User: The target is proteasome assembly chaperone 3 from Chironomidae: MPTNNEAFEYLEAFEISGEHTEFVVQKFQNRTLIIITQFNKIGNFYTVKNQVFNDQNALASRSTQIFDIQQKFGPQSIEIEGAVRYLMNFIDTSHEILISLSLKNPEEIEKEILDKIKDVLTKISVLMK

The starting binder is this nanobody: QVQLQESGGGLVQPGGSLRLSCAASGRFFSILAASWFRQAPGKEREFVAVAILEAGLAFYADSVQGRFTVSRDDAKNTVYLQMNSLKPEDTAVYYCAIVVRLEDGRLGKYWGQGTQVTVSS

Modelled complex:
Amino acid sequence: MPTNNEAFEYLEAFEISGEHTEFVVQKFQNRTLIIITQFNKIGNFYTVKNQVFNDQNALASRSTQIFDIQQKFGPQSIEIEGAVRYLMNFIDTSHEILISLSLKNPEEIEKEILDKIKDVLTKISVLMK
Amino acid sequence: QVQLQESGGGLVQPGGSLRLSCAASGRFFSILAASWFRQAPGKEREFVAVAILEAGLAFYADSVQGRFTVSRDDAKNTVYLQMNSLKPEDTAVYYCAIVVRLEDGRLGKYWGQGTQVTVSS
């Protein structure tokens, strides 16, 4: 059944490594907003654009996505920015992403935690199509 | 429960201005983000603007950048969309959506019913 609400919306919470983790996604044809938080507020916030290669020497990185990630809010964190860069590989980045990622232990992000967040985003990406 | 009241739409000449309001009421601690989107007949919904209220950030669609401005009145839990230099292409139903922190510690997301903006040629 076609719905009157064509924008995709997702709101769900999970326990990830013992921490209540909330996911909010709102997708439009020209932007996607993602909020992932373990403490119920906006943490580090980024804009993400997928770069388009436009020269002939890009053959070596033809299958590699290049993300322009700009931090707009929160303390600088190479760990959180690295997590955002990793996660953007698993969602549709054909339009700009606005993402907040707020983890309780941002200085030491375990791979298992990232992989569980990735699994949720992968599920959401399937629902968005 | 949280409810949204949208207002401020109407008929305006090209080059004119309107201010849309999105007033939130009900049981919640705060609004984390407020977004505006629009839908013209036969088209998909289009992002117009979002305010990330705790961070003091606003982002705009390229088509409205420089013409539209988001603002807020925290005391009234109201978010505004000031629309200047309106064009016939801006004709659409405009919706607001908010993400709120609820009193039980969860996030909630709510949409308004929409308000019609018509820019006559």
């Amino acid at each position: 059944m076609p719905t009157n609400n064509e924008a995709f919306e997702y709101l769900e919470a999970f326990e990830i490594s013992g921490e209540h983790t909330e996911f909010v996604v709102q997708k439009f044809q020209n932007r996607t907003l993602i909020i992932i938080t373990q403490f119920n507020k906006i943490g580090n916030f980024y804009t993400v654009k997928n770069q388009v290669f436009n020269d002939q020497n890009a053959l070596a990185s033809r299958s590699t996505q290049i993300f322009d990630i700009q931090q707009k809010f929160g303390p600088q964190s190479i760990e959180i920015e690295g997590a955002v860069r990793y996660l953007m590989n698993f969602i549709d980045t054909s339009h700009e992403i606005l993402i907040s990622l707020s983890l309780k232990n941002p200085e030491e992000i375990e791979k298992e935690i990232l992989d569980k967040i990735k699994d949720v985003l992968t599920k959401i990406s399937v629902l968005m199509k | 429960q949280v409810q949204l009241q949208e207002s401020g739409g109407g008929l305006v000449q090209p080059g004119g201005s309107l201010r849309l309001s999105c007033a939130a009421s009900g049981r919640f601690f705060s609004i984390l983000a407020a977004s505006w989107f629009r839908q013209a007949p036969g088209k998909e919904r289009e992002f117009v603007a979002v305010a990330i209220l705790e961070a003091g950030l606003a982002f705009y669609a390229d088509s409205v950048q420089g013409r539209f401005t988001v603002s807020r009145d925290d005391a009234k839990n109201t978010v505004y969309l000031q629309m200047n230099s309106l064009k016939p292409e801006d004709t659409a139903v405009y919706y607001c959506a908010i993400v709120v922190r609820l009193e039980d510690g969860r996030l909630g997301k709510y949409w308004g019913q929409g308000t019609q903006v018509t820019v006559s040629s």

What does the site look like?

Advisor: The target's strands present hydrophobic residues such as Val24, Phe28, Phe45 and Phe73 among charged ones such as Glu22, Arg31 and Lys72. A target loop adds Asn40, Lys41 and Ile42. The nanobody meets this surface with all three CDRs and part of its framework. Numbering is sequential along each chain, with no antibody scheme. All structures and outcomes here are computed, and none has been checked by experiment.

User: The binder's Phe59, in CDR2, rests against target Phe45, Thr47, Lys72 and Leu98. Is F59Y harmful or helpful?

Advisor: Harmful, by the prediction. Tyr59 keeps target Thr47 and Leu98 and hydrogen bonds to Glu96, but leaves Phe45 and Lys72. Binder Tyr60 also loses its backbone hydrogen bond to target Arg31. The new polar contact probably cannot repay the lost packing.

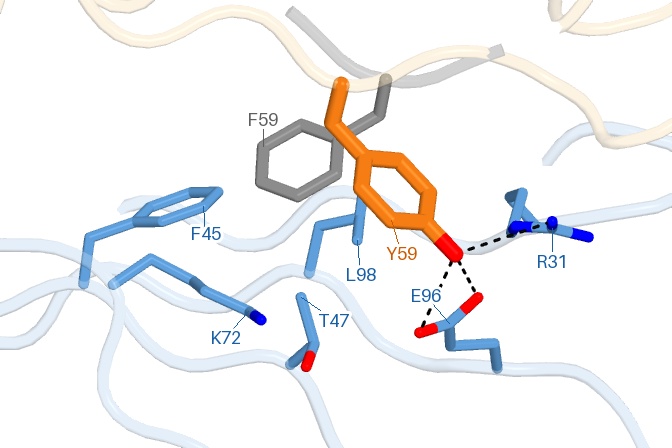
F59Y, with the old side chain gray, the new one orange, and target residues including Phe45, Lys72 and Glu96 blue. Here and below, any dashes link polar atoms that lie close in one sampled model; some don't hold up in repeat predictions, and the text doesn't count them.

User: Ala55 in CDR2 touches target Phe73. After A55P, does binding go down?

Advisor: No, predicted binding goes up, and this variant becomes the baseline. Pro55 touches both Ile42 and Phe73 of the target. The pose shifts: binder Asp62 gains a salt bridge to target Arg31, while binder Glu54 loses its hydrogen bond to the target's Ile42 backbone. Proline may help by adding nonpolar surface and stiffening the loop.

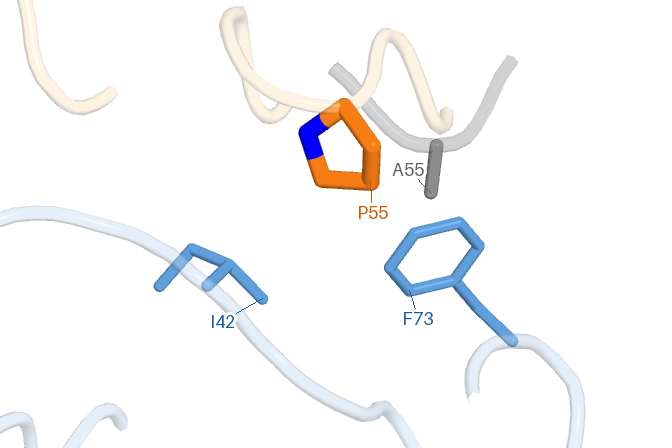
A55P beside target Ile42 and Phe73.

User: Glu54 in CDR2 now only grazes target Lys41 and Ile42. Does the E54Q variant bind more tightly or more loosely than the baseline?

Advisor: More loosely, in the model. Gln54 only brushes target Ile42, and in a shifted pose binder Pro55 loses target Ile42 and binder Leu57 loses target Phe45. Glutamine is similar in size but neutral, so the negative charge may matter even without close contact.

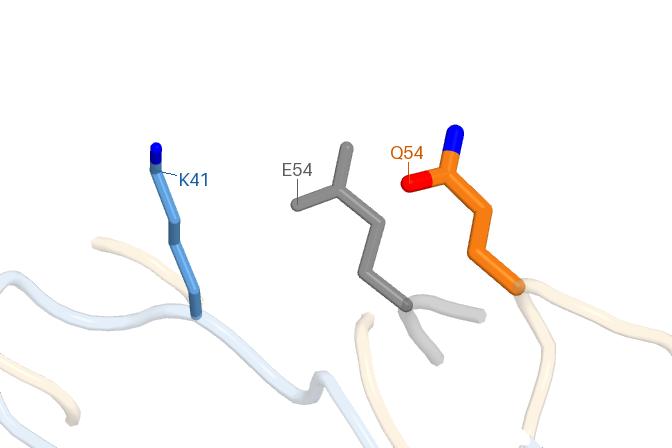
E54Q near target Lys41.

User: Is E54L, at that same lightly touching glutamate, harmful or helpful?

Advisor: Harmful, the prediction suggests. Leu54 finds no lasting contact, and binder Leu57 comes away from target Phe73. The change seems to give up the charge for a hydrophobic group with nothing to bury against.

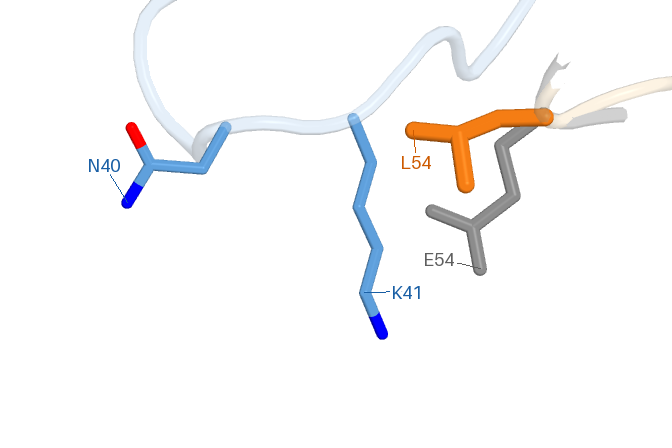
E54L near target Asn40 and Lys41.

User: Val50 in CDR2 lies against target Phe28. Does binding drop after V50S?

Advisor: Yes, predicted binding drops sharply. The nanobody can no longer be placed reliably, so there are no new contacts to read. A small polar serine plausibly suits this aromatic neighbour less well than valine.

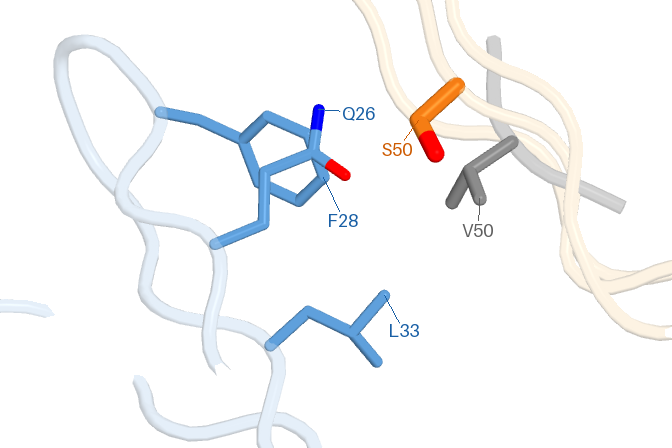
V50S with target Gln26, Phe28 and Leu33.

User: Leu107 in CDR3 sits against target Leu11 and Glu22. Does L107K bind more tightly or more loosely?

Advisor: Far more loosely, as predicted, with no dependable binding arrangement. Although lysine could in principle pair with target Glu22, leucine's branched hydrocarbon against target Leu11 appears to be worth more.

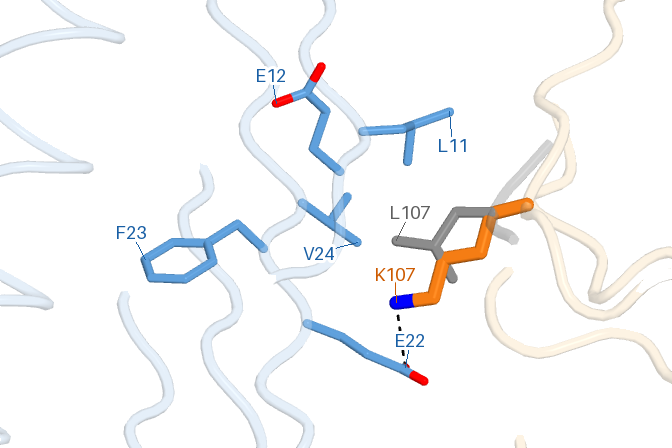
L107K with target Leu11, Glu22 and Val24.

User: Leu32 in CDR1 contacts target Val24 and Ile35. Does L32I hurt or help?

Advisor: It is predicted to hurt. Ile32 meets target Ile42 instead, and the pose moves, separating binder Val99 from target Leu11 and binder Pro55 from target Ile42. The two side chains are the same size, so the position of the branch is the likely cause.

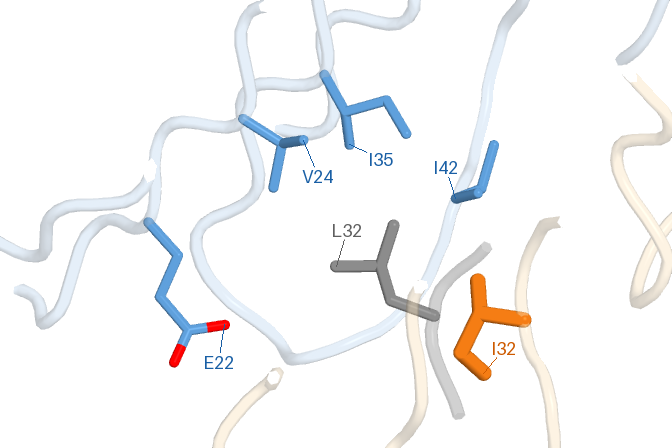
L32I among target Val24, Ile35 and Ile42.

User: Ile52 in CDR2 nestles against target Leu33, Ile35 and Phe45. After I52F, does binding weaken?

Advisor: Yes, modelled binding weakens. Of those partners, Phe52 keeps only Phe45. The nanobody shifts, and its Leu32 and Val99 lose target Val24 and Leu11, respectively. The ring may be too bulky for the space isoleucine fills.

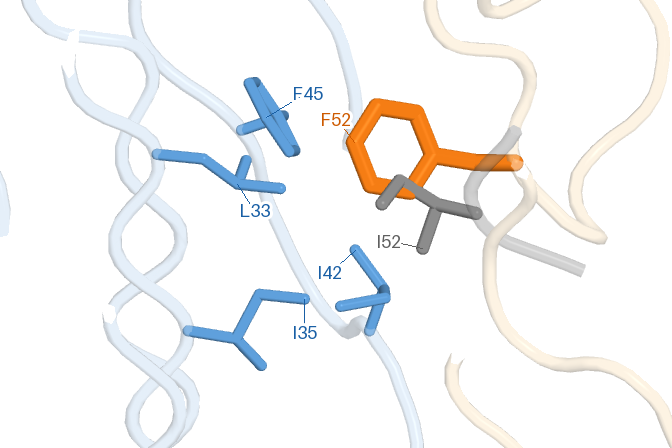
I52F with target Leu33, Ile35, Ile42 and Phe45.

User: Back to binder Val50, against target Phe28. Is the V50G variant tighter or looser than the baseline?

Advisor: Much looser by prediction, and no trustworthy placement emerges. Glycine removes the side chain and frees the backbone, so it may cost both hydrophobic packing and support for nearby binder residues.

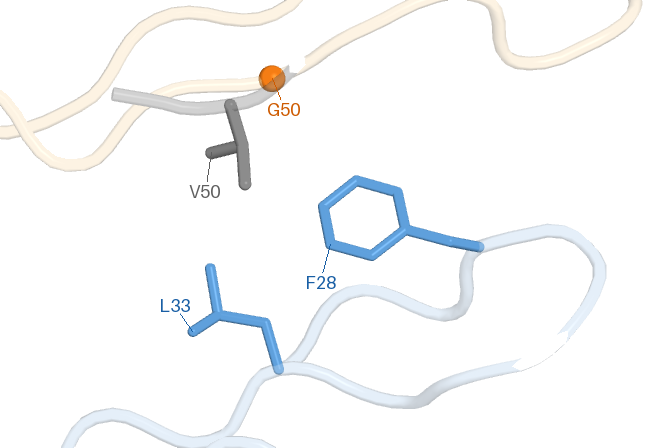
V50G beside target Phe28 and Leu33.

User: And binder Leu107, touching target Leu11 and Glu22: is L107N harmful or helpful?

Advisor: Very harmful, according to the model, which settles on no reliable complex. Asparagine is close to leucine in size but polar. Together with the lysine variant, this suggests that the position needs hydrophobic character.

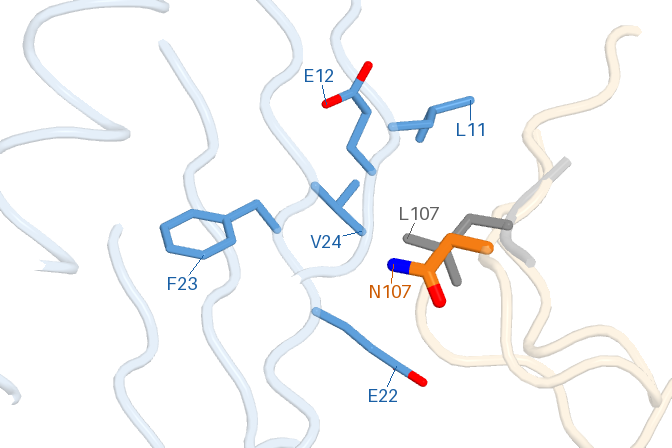
L107N with target Leu11, Glu22 and Val24.

User: Val99 in CDR3 touches target Leu11 and Val24. Does binding fall with V99I?

Advisor: No, it is predicted to rise, and the baseline now carries A55P and V99I. Ile99 keeps the same partners, but the pose shifts. Framework residues Phe37 and Arg45 reach target Phe8, and framework Glu44 meets target Gln29, while binder Leu32 leaves target Val24. The extra carbon may fill the hydrophobic patch better and seat the framework closer.

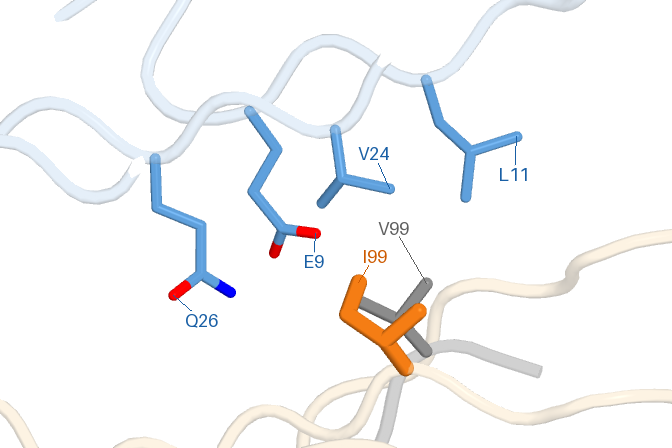
V99I with target Glu9, Leu11, Val24 and Gln26.

User: In this baseline, binder Ile52 lies against target Ile42 and Phe45. Does I52M bind more tightly or more loosely?

Advisor: Far more loosely, the model predicts. Met52 keeps both partners, so its own contacts do not explain the drop. Elsewhere, binder Ser35 loses its hydrogen bond to target Gln26, and binder Phe37 and Pro55 lose target Phe8 and Phe73, respectively. Isoleucine's compact branched shape may brace the interface as neither methionine nor phenylalanine can.

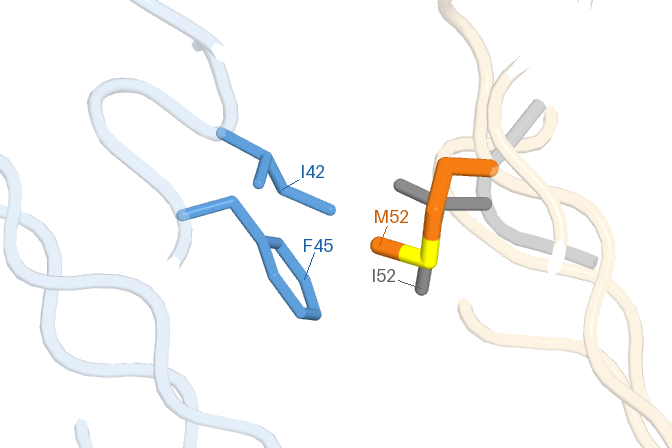
I52M beside target Ile42 and Phe45.

User: Binder Val50 now only skims target Leu33 and Leu98. Would V50P help or harm?

Advisor: It is expected to do great harm, and no convincing docked structure results. Proline removes a backbone hydrogen bond donor and can distort a strand. Taken with serine and glycine, it suggests that valine supports the nanobody's own binding surface, even when its target contact is light.

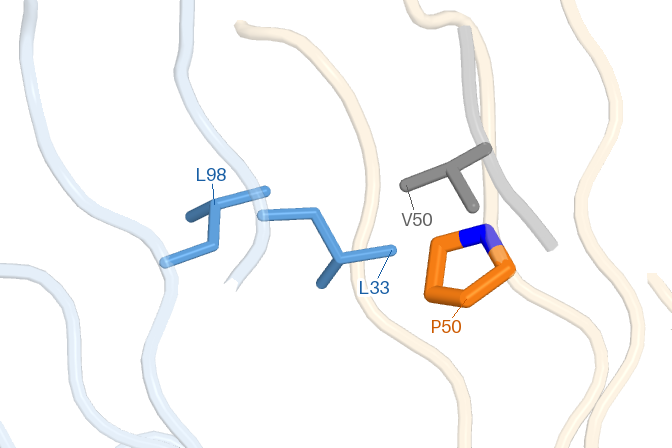
V50P near target Leu33 and Leu98.

User: Binder Glu54 now just brushes target Ile42. After E54R, does binding go down?

Advisor: Yes, steeply, in the prediction. Arg54 also scarcely reaches target Ile42, while binder Ser35, Phe37 and Glu44 lose target Gln26, Phe8 and Gln29, respectively. Local contacts do not account for this. Since removing the charge hurts and reversing it hurts greatly, a longer-range attraction, perhaps to target Lys41, is one possibility.

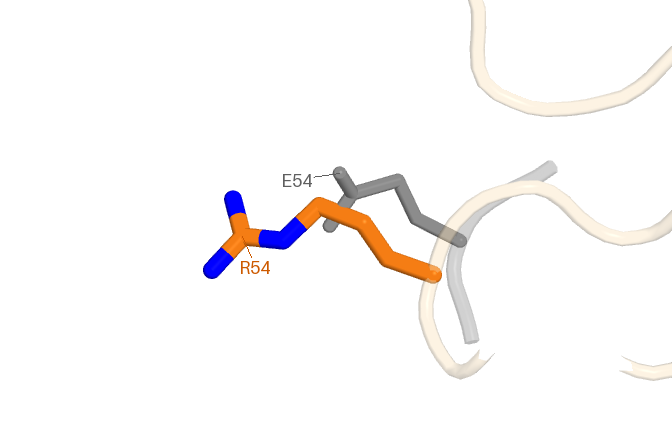
E54R, with no target residue near enough to be drawn.

User: Leu57 in CDR2 leans on target Phe45 and Phe73. Is L57F a tighter or looser binder than the baseline?

Advisor: Looser, as computed. Phe57 keeps both partners and adds target Lys72. However, binder Arg101 loses its salt bridge to target Glu22, binder Leu107 leaves target Leu11, and binder Tyr60 loses its backbone hydrogen bond to target Arg31. The larger ring seems to gain local contact at the expense of fit elsewhere.

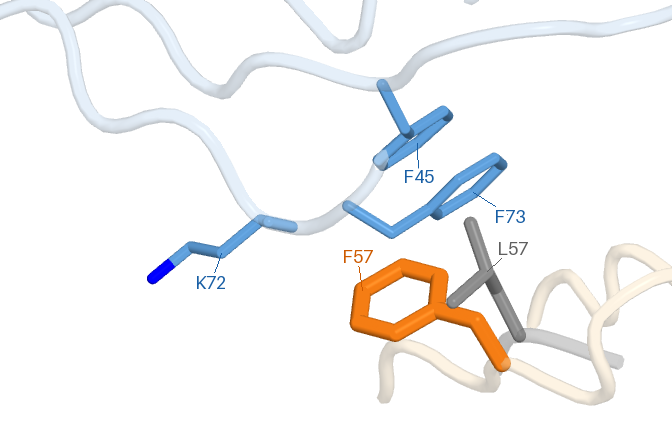
L57F with target Phe45, Lys72 and Phe73.

User: Binder Phe59 rests on target Phe45, Thr47, Lys72 and Leu98. Is F59N harmful or helpful?

Advisor: Strongly harmful, by the prediction. Asn59 retains only target Leu98, and binder Arg101 loses its salt bridge to target Glu22 and its contacts with target Asn40. A small amide probably cannot cover this patch, and the tyrosine variant suggests that the ring is best left nonpolar.

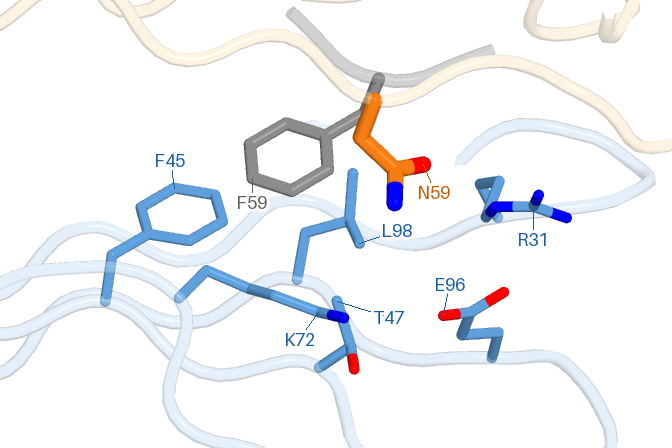
F59N with target Phe45, Thr47, Lys72 and Leu98.

User: Which design comes out best overall?

Advisor: The one carrying A55P and V99I, which is predicted to bind far better than the start and has a confidently modelled interface. Its sequence is: QVQLQESGGGLVQPGGSLRLSCAASGRFFSILAASWFRQAPGKEREFVAVAILEPGLAFYADSVQGRFTVSRDDAKNTVYLQMNSLKPEDTAVYYCAIIVRLEDGRLGKYWGQGTQVTVSS

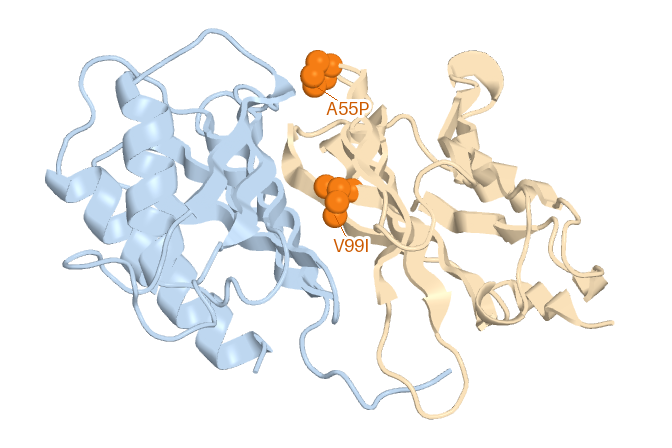
The whole final complex, with the target pale blue, the binder pale orange, and the changed side chains Pro55 and Ile99 as orange spheres.

User: What does this target want from a binder?

Advisor: The predictions favor closely fitted hydrophobic side chains on two patches. In CDR2, Ile52, Pro55, Leu57 and Phe59 cover the target's Ile42, Phe45, Phe73 and Leu98. In CDR3, Ile99 and Leu107 cover the area around target Leu11 and Val24. Framework aromatics Phe37, Phe47 and Trp111 extend the interface over target Phe8 and Phe28.

Polar links accompany this packing: binder Ser35 to target Gln26, binder Tyr60 and Asp62 to target Arg31, and binder Arg101 to target Glu22 and Asn40. No variant changes these residues or the framework aromatics, so their value is inferred from contacts.

The predictions also favor keeping the binder's Val50 and negatively charged Glu54, however light their contacts look. They disfavor polar replacements at binder positions 59 and 107, larger rings at 52 and 57, and even the mild-looking swaps L32I and I52M. Both predicted gains come from small nonpolar additions at existing hydrophobic contacts.